# Mutating a minibinder against aspartate 1-decarboxylase

The target is bacterial aspartate 1-decarboxylase.

Target sequence: MKKSFLSSKIHKATVTDTQLDYEGSCEIDISLLNAAGISVHEKVDIYNITNGERFTTYAIEGKPETGNICLNGACCHKASIGDKIIICTYADMDIKEIKNHKPKIIHVDDKNRILDSNNFDNMSLVE

Starting binder: GGGRRRLLLLLRRRDLLIEAYEIRQYAKFREKAAKTRSPKMLAFYQRKARKAKRELAEVRARLAEIDAELQ

Structure prediction before any mutation:
């Protein structure tokens, strides 16, 4: 039996740019993607803390170690530069996998620098 | 001393990653520019390619300065 579980999260990141004229995507500093275990072209669900909007797109590679996060295409109507967002991925997992599953959760500062990259205590609190 | 050298090595590692990224970005937008039939998108891809080329030159200059100081 498979159920959908949180796989990765980048918590309270800041939108740094928007590009209306490019194909719909979210360009994310590849160092953040790697730290969160998110693959290039992986589906991401984005929750805008600042304005309450929610939308889905996919991740593309952004410039490493810059903290850049750019929303491309129509999803840039759902956020402004400076907004705080949560970037999440979900995976369908078998019941047997769930017992050993630990989502990768990273927290970042206001310049999108990593504060922590795997916090078991945060996972426990989410429960 | 040793603290400065460690900092320079960390900056060098970062700039090598940026160099590789800008090489990939330049190639990507050159290819997109060659394939598009839209004049608007052509202009956009050409701007992105020029930006990547500019950023590549800048990071290479930083790498040269770092390498000179490390000798």
């Amino acid at each position: 039996m498979k159920k959908s579980f949180l796989s990765s999260k980048i918590h309270k990141a800041t939108v740094t740019d928007t590009q209306l004229d490019y194909e719909g995507s979210c360009e994310i500093d590849i160092s953040l993607l790697n730290a969160a275990g998110i693959s290039v072209h992986e589906k991401v669900d984005i929750y805008n803390i600042t304005n309450g909007e929610r939308f889905t797109t996919y991740a593309i590679e952004g410039k490493p170690e810059t903290g850049n996060i750019c929303l491309n295409g129509a999803c840039c109507h759902k956020a402004s530069i400076g907004d705080k967002i949560i970037i999440c991925t979900y995976a369908d997992m078998d019941i047997k996998e769930i017992k050993n599953h630990k989502p990768k959760i990273i927290h970042v500062d206001d310049k999108n620098r990593i504060l922590d990259s795997n916090n078991f205590d945060n996972m426990s609190l989410v429960e | 001393g040793g603290g400065r050298r460690r900092l320079l090595l960390l900056l060098r590692r970062r700039d090598l990653l940026i160099e590789a990224y800008e090489i990939r970005q330049y190639a990507k937008f050159r290819e997109k520019a060659a394939k598009t039939r839209s004049p608007k998108m052509l202009a956009f891809y050409q701007r992105k390619a020029r930006k990547a080329k500019r950023e590549l030159a800048e990071v290479r200059a930083r790498l040269a300065e770092i390498d000179a100081e490390l000798q």

All structures and binding outcomes here are computed by a model, not measured.

## Step 1

Q: How do L17Q, F29W, K32R and K40E together affect the starting binder?

A: Predicted binding is weaker, so the starting design remains the incumbent. On helix 1, Gln17 and Trp29 preserve packing against target Pro64 and Tyr22 respectively. Arg32, replacing a marginal contact, hydrogen-bonds to target Tyr22 and pairs with target Glu23. On helix 2, however, Glu40 loses the lysine's salt bridge to target Asp21, and binder Tyr45 leaves target Tyr22. These losses may outweigh the new bonds, though no mutation is isolated.

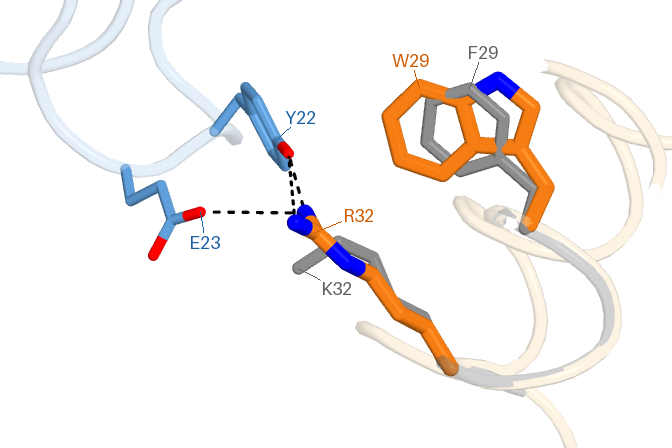
K32R and F29W near target Tyr22 and Glu23, with the old binder overlaid on the new pose, old side chains gray, new ones orange and target residues blue. Here and below, any dashes link polar atoms that lie close in one sampled model; only those that persist from model to model count as bonds in the text.

## Step 2

Q: What does I18F do on helix 1?

A: It brings a predicted gain and is kept. Ile18 touched only target Lys63, whereas Phe18 lies against target Lys63, Pro64 and Thr66. The broader ring probably covers this loop more fully, offsetting binder Arg14's lost contact with target Glu65.

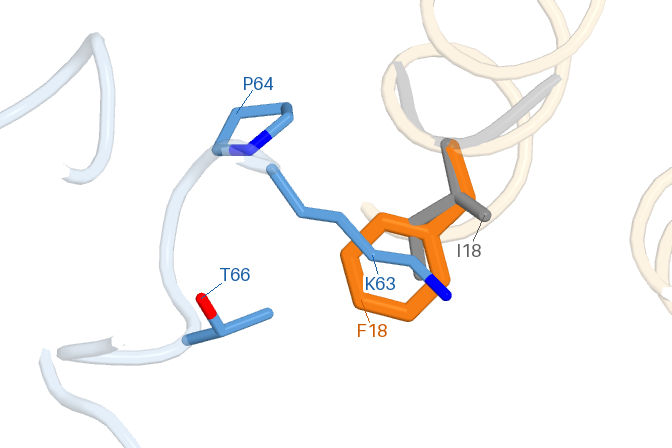
I18F beside target Lys63, Pro64 and Thr66, with the old binder overlaid on the new pose.

## Step 3

Q: What follows from S38R, in the binder's loop?

A: Predicted binding is about the same, and the incumbent stays. Neither serine nor arginine holds a target contact here. Binder Glu55 loses its salt bridge to target Lys63 at no evident cost.

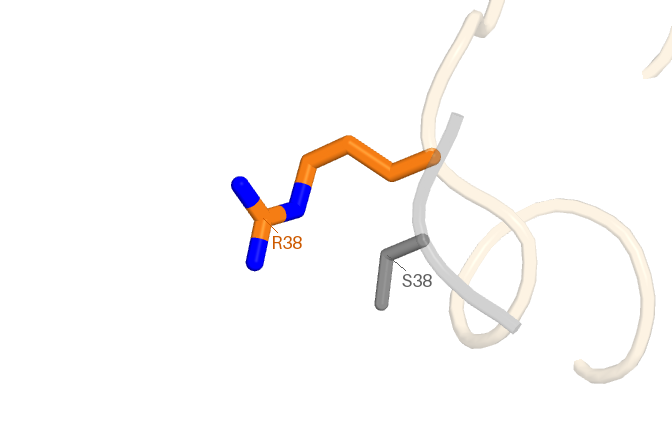
S38R, with no target residue near enough to draw.

## Step 4

Q: How does the combination R13H, F18E, R24Y and F44L fare?

A: It is far inferior by the score and is discarded. His13 loses the salt bridge to target Glu65, and Tyr24 replaces the one to target Glu61 with packing. Glu18 pairs with target Lys63 but gives up target Pro64 and Thr66. Leu44 retains target Tyr22 while losing target Gln19 and Asp21. A new bridge from binder Lys28 to target Glu61 apparently cannot compensate, but blame cannot be divided among the mutations.

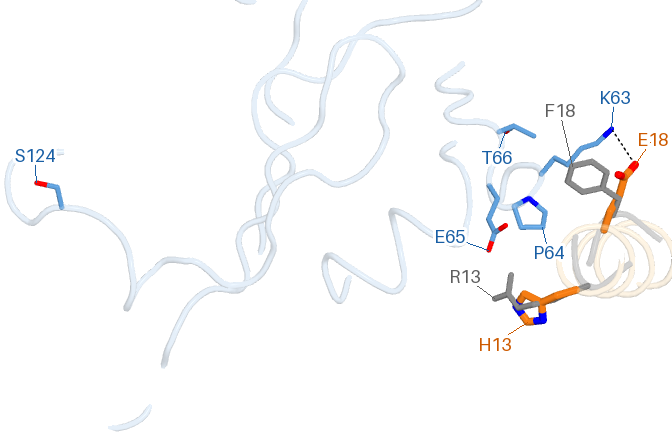
F18E and R13H with target Lys63, Pro64, Glu65, Thr66 and Ser124.

## Step 5

Q: What happens with F44I alone, on helix 2?

A: Predicted binding is stronger, making this the incumbent. Ile44 keeps the ring's contacts with target Asp21 and Tyr22 but no longer reaches target Gln19. Meanwhile, binder Lys48 hydrogen-bonds to that glutamine, and target Glu23 gains a salt bridge from binder Lys32 and a hydrogen bond from binder Tyr45. The compact, branched side chain may let these polar groups settle into place.

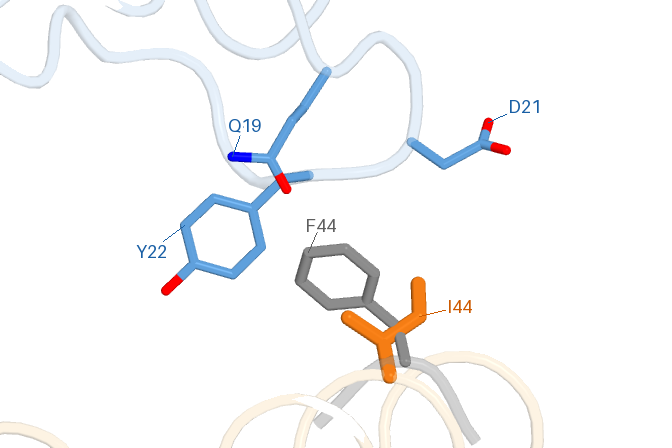
F44I beside target Gln19, Asp21 and Tyr22.

## Step 6

Q: E22D shortens an acidic side chain on helix 1. With what result?

A: The model sees little difference, so binder Glu22 stays. Aspartate loses glutamate's salt bridge to target Lys63, presumably for lack of reach, which suggests that this pairing contributes little.

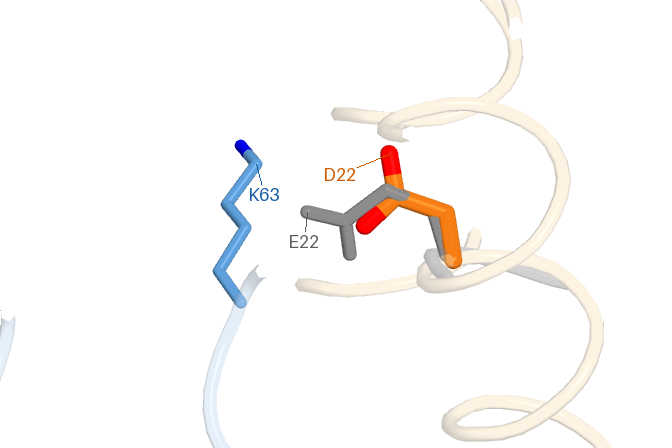
E22D near target Lys63.

## Step 7

Q: What is the joint effect of G3A, Q25M, K35N and K40R?

A: The design is superior by the score, and all four mutations carry forward. None of these positions had a stable target contact just beforehand, even Lys40, whose initial salt bridge had lapsed. Now Met25 grazes target Glu61 and Arg40 brushes target Asp21, while Ala3 and Asn35 stay unengaged. Such faint contacts do not explain the gain.

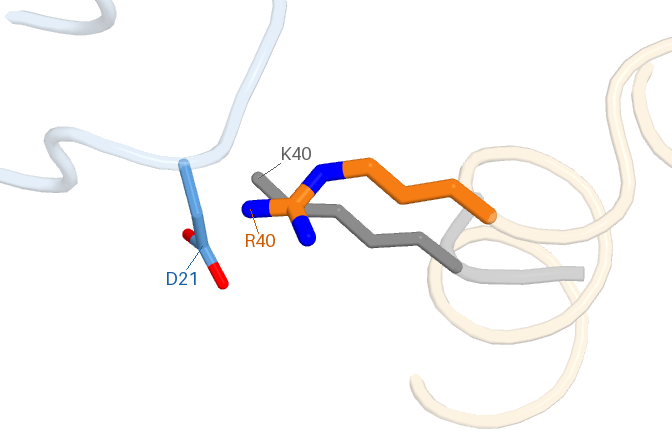
K40R near target Asp21.

## Step 8

Q: How does F18I, restoring the original residue, fare in this background?

A: It is a predicted loss, and Phe18 stays. The ring touched target Lys63 and Thr66, but isoleucine reaches only the lysine. Binder Phe29 and Lys32 also lose target Tyr22 and Glu23 respectively, although binder Arg14 and Glu55 regain their earlier contacts. As in step 2, wider coverage of the loop seems to matter.

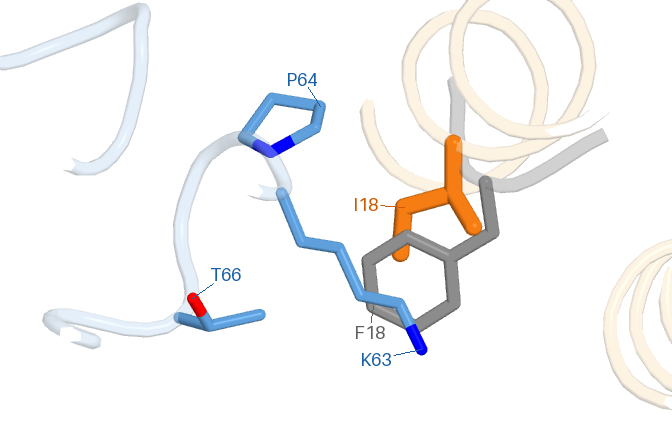
F18I beside target Lys63, Pro64 and Thr66.

## Step 9

Q: What comes of adding a hydroxyl on helix 1 through F29Y?

A: The two designs are roughly level by the score, so Phe29 is retained. Either ring rests against target Tyr22, and the hydroxyl appears to add nothing.

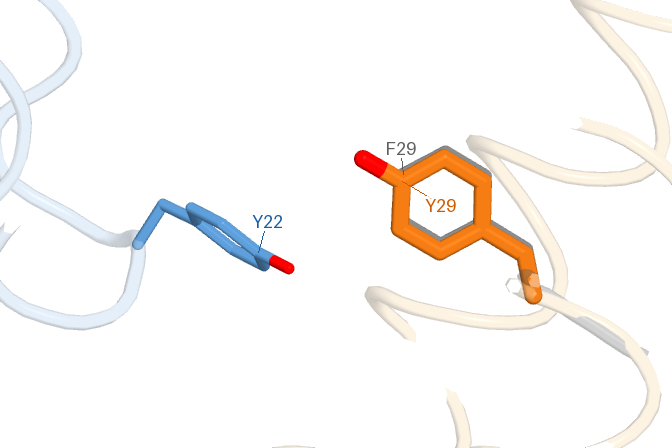
F29Y beside target Tyr22.

## Step 10

Q: Where do M25Q, I44F, Y45F and Q46E leave the design?

A: It is less likely to bind, by the model, and the incumbent stands. Phe44 regains target Gln19, but binder Lys48 loses both its hydrogen bond to that residue and its packing against target Tyr22. Phe45 still touches that tyrosine but lacks the hydroxyl that bonded to target Glu23. Gln25 drops a faint contact with target Glu61, and position 46 remains unengaged. This resembles step 5 in reverse, though the mutations' effects cannot be separated.

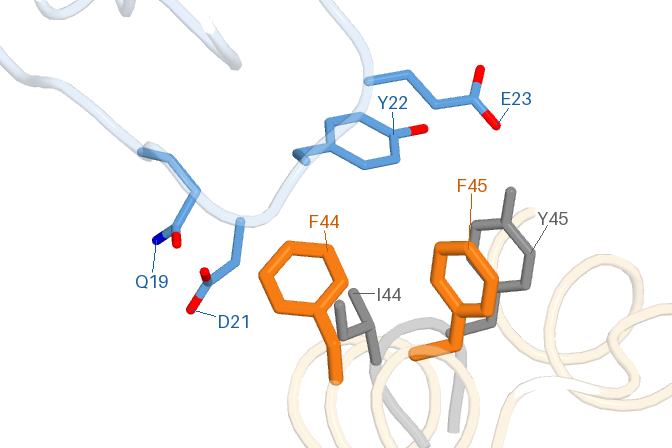
I44F and Y45F with target Gln19, Asp21, Tyr22 and Glu23.

## Step 11

Q: What does L63I do on the binder's helix 2?

A: Predicted binding is essentially unchanged, and the mutation is not kept. The side chains are similarly hydrophobic, and neither engages the target steadily.

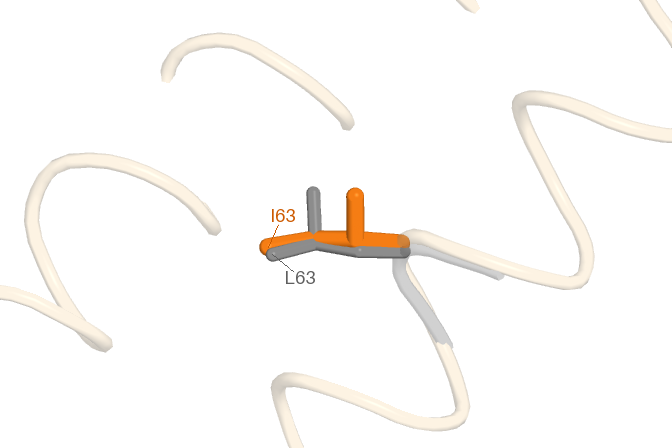
L63I, with the old binder overlaid on the new pose and no target residue near enough to draw.

## Step 12

Q: R47K exchanges one basic residue for another on helix 2. How does it compare?

A: It is about equal by the score, so Arg47 stays. Lysine does not maintain arginine's salt bridge to target Asp21, suggesting that this bridge is dispensable.

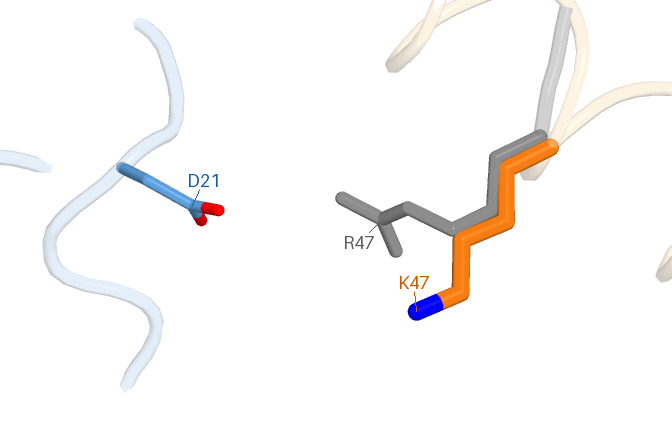
R47K near target Asp21.

## Step 13

Q: How does the design respond to R24V on helix 1?

A: Predicted binding weakens, and Arg24 is retained. Short, uncharged valine loses the salt bridge to target Glu61. Other binder residues engage that glutamate: Tyr21 hydrogen-bonds to its backbone, Met25 packs against it and Lys28 pairs with its charge. They apparently cannot replace the arginine, consistent with step 4.

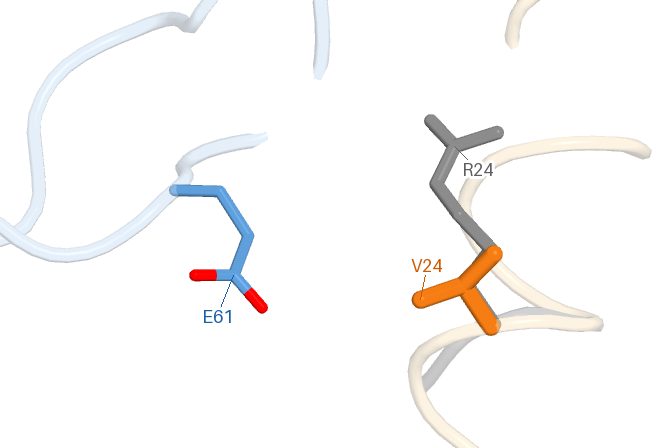
R24V near target Glu61.

## Step 14

Q: What happens when F18D places an acid near target Lys63?

A: The result is inferior by the score and is set aside. Asp18 touches target Lys63 without forming a salt bridge and loses target Thr66, while binder Leu17 comes away from target Glu65. Taken with the isoleucine and glutamate variants, this suggests that a broad nonpolar surface serves better here than a complementary charge.

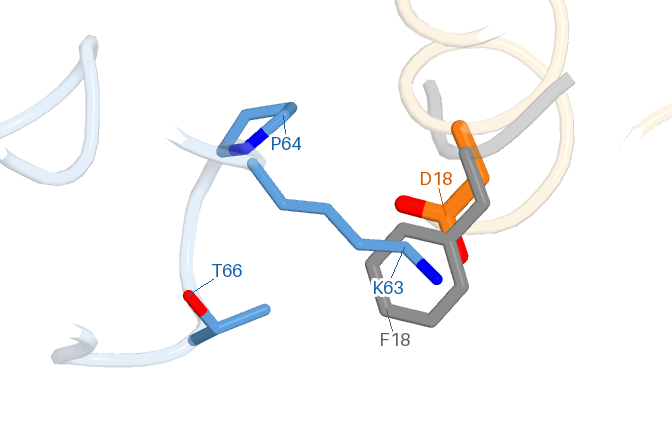
F18D beside target Lys63, Pro64 and Thr66.

## Step 15

Q: What is the effect of K48T on helix 2?

A: The model predicts a loss, so Lys48 stays. Lysine lay along target Tyr22 and hydrogen-bonded to target Gln19, whereas threonine only hydrogen-bonds to the tyrosine. The long side chain probably matters because it offers both a nonpolar stem and a far-reaching polar tip.

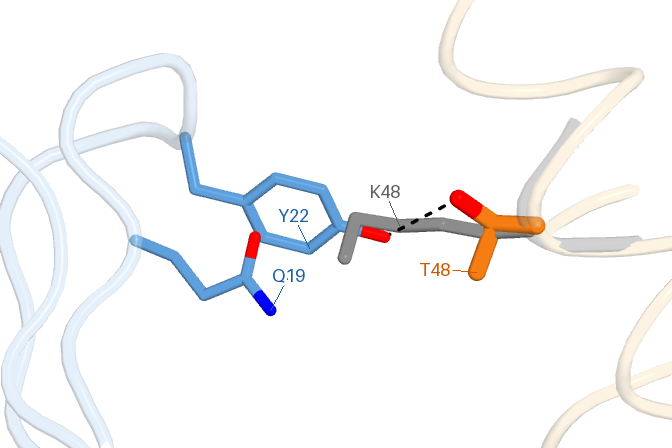
K48T with target Gln19 and Tyr22.

## Step 16

Q: How does R13L fare on helix 1?

A: By the model, binding becomes less likely, and the incumbent holds. Arginine's salt bridge to target Glu65 disappears, and leucine, like histidine in step 4, finds no lasting contact. The missing charge pair is the likely cause.

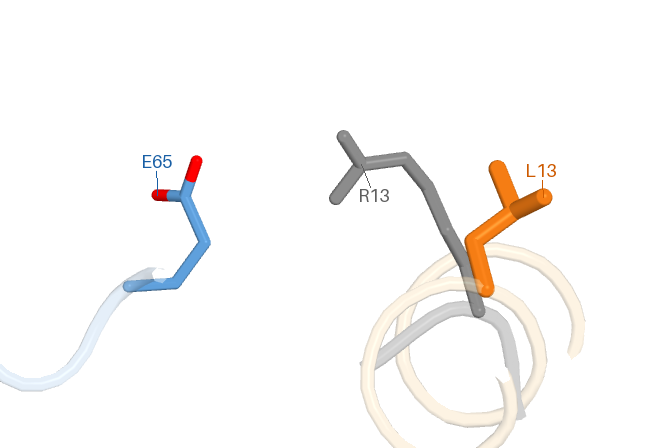
R13L near target Glu65.

## What the target wants

The best design carries G3A, I18F, Q25M, K35N, K40R and F44I. Its predicted binding is far stronger than the starting binder's, and its interface is modelled with confidence.

Final binder: GGARRRLLLLLRRRDLLFEAYEIRMYAKFREKAANTRSPRMLAIYQRKARKAKRELAEVRARLAEIDAELQ

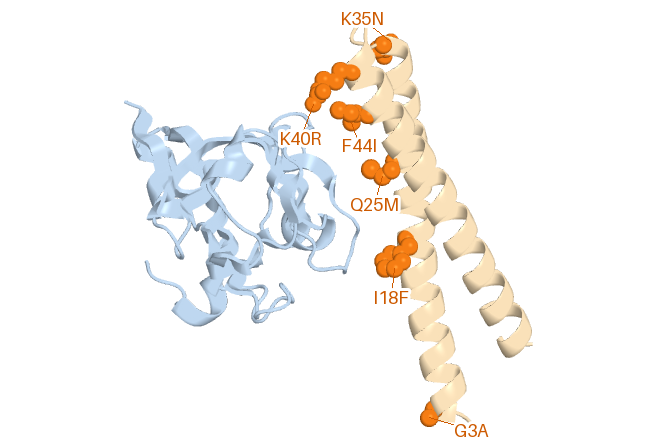
The final complex, with the target pale blue, the binder pale orange and side chains that differ from the start as orange spheres.

Along the target's Glu61 to Thr66 stretch, the predictions favor arginines at binder positions 13 and 24, paired with target Glu65 and Glu61 respectively, and phenylalanine at 18 across target Lys63 and Thr66. Binder Leu17 and Tyr21 also pack here, though neither is tested alone.

Around target Tyr22, they favor isoleucine over phenylalanine at binder position 44, and a long lysine at 48 that reaches target Gln19. Phenylalanine and tyrosine serve about equally at binder position 29. Binder Lys32 and Tyr45 bond to target Glu23, but their individual worth is unresolved.

The predictions argue against isoleucine or an acid at binder position 18, uncharged replacements at 13 or 24, and a short threonine at 48. Salt bridges differ in value: those from binder Glu22 and Arg47 can each be lost with little change in predicted binding.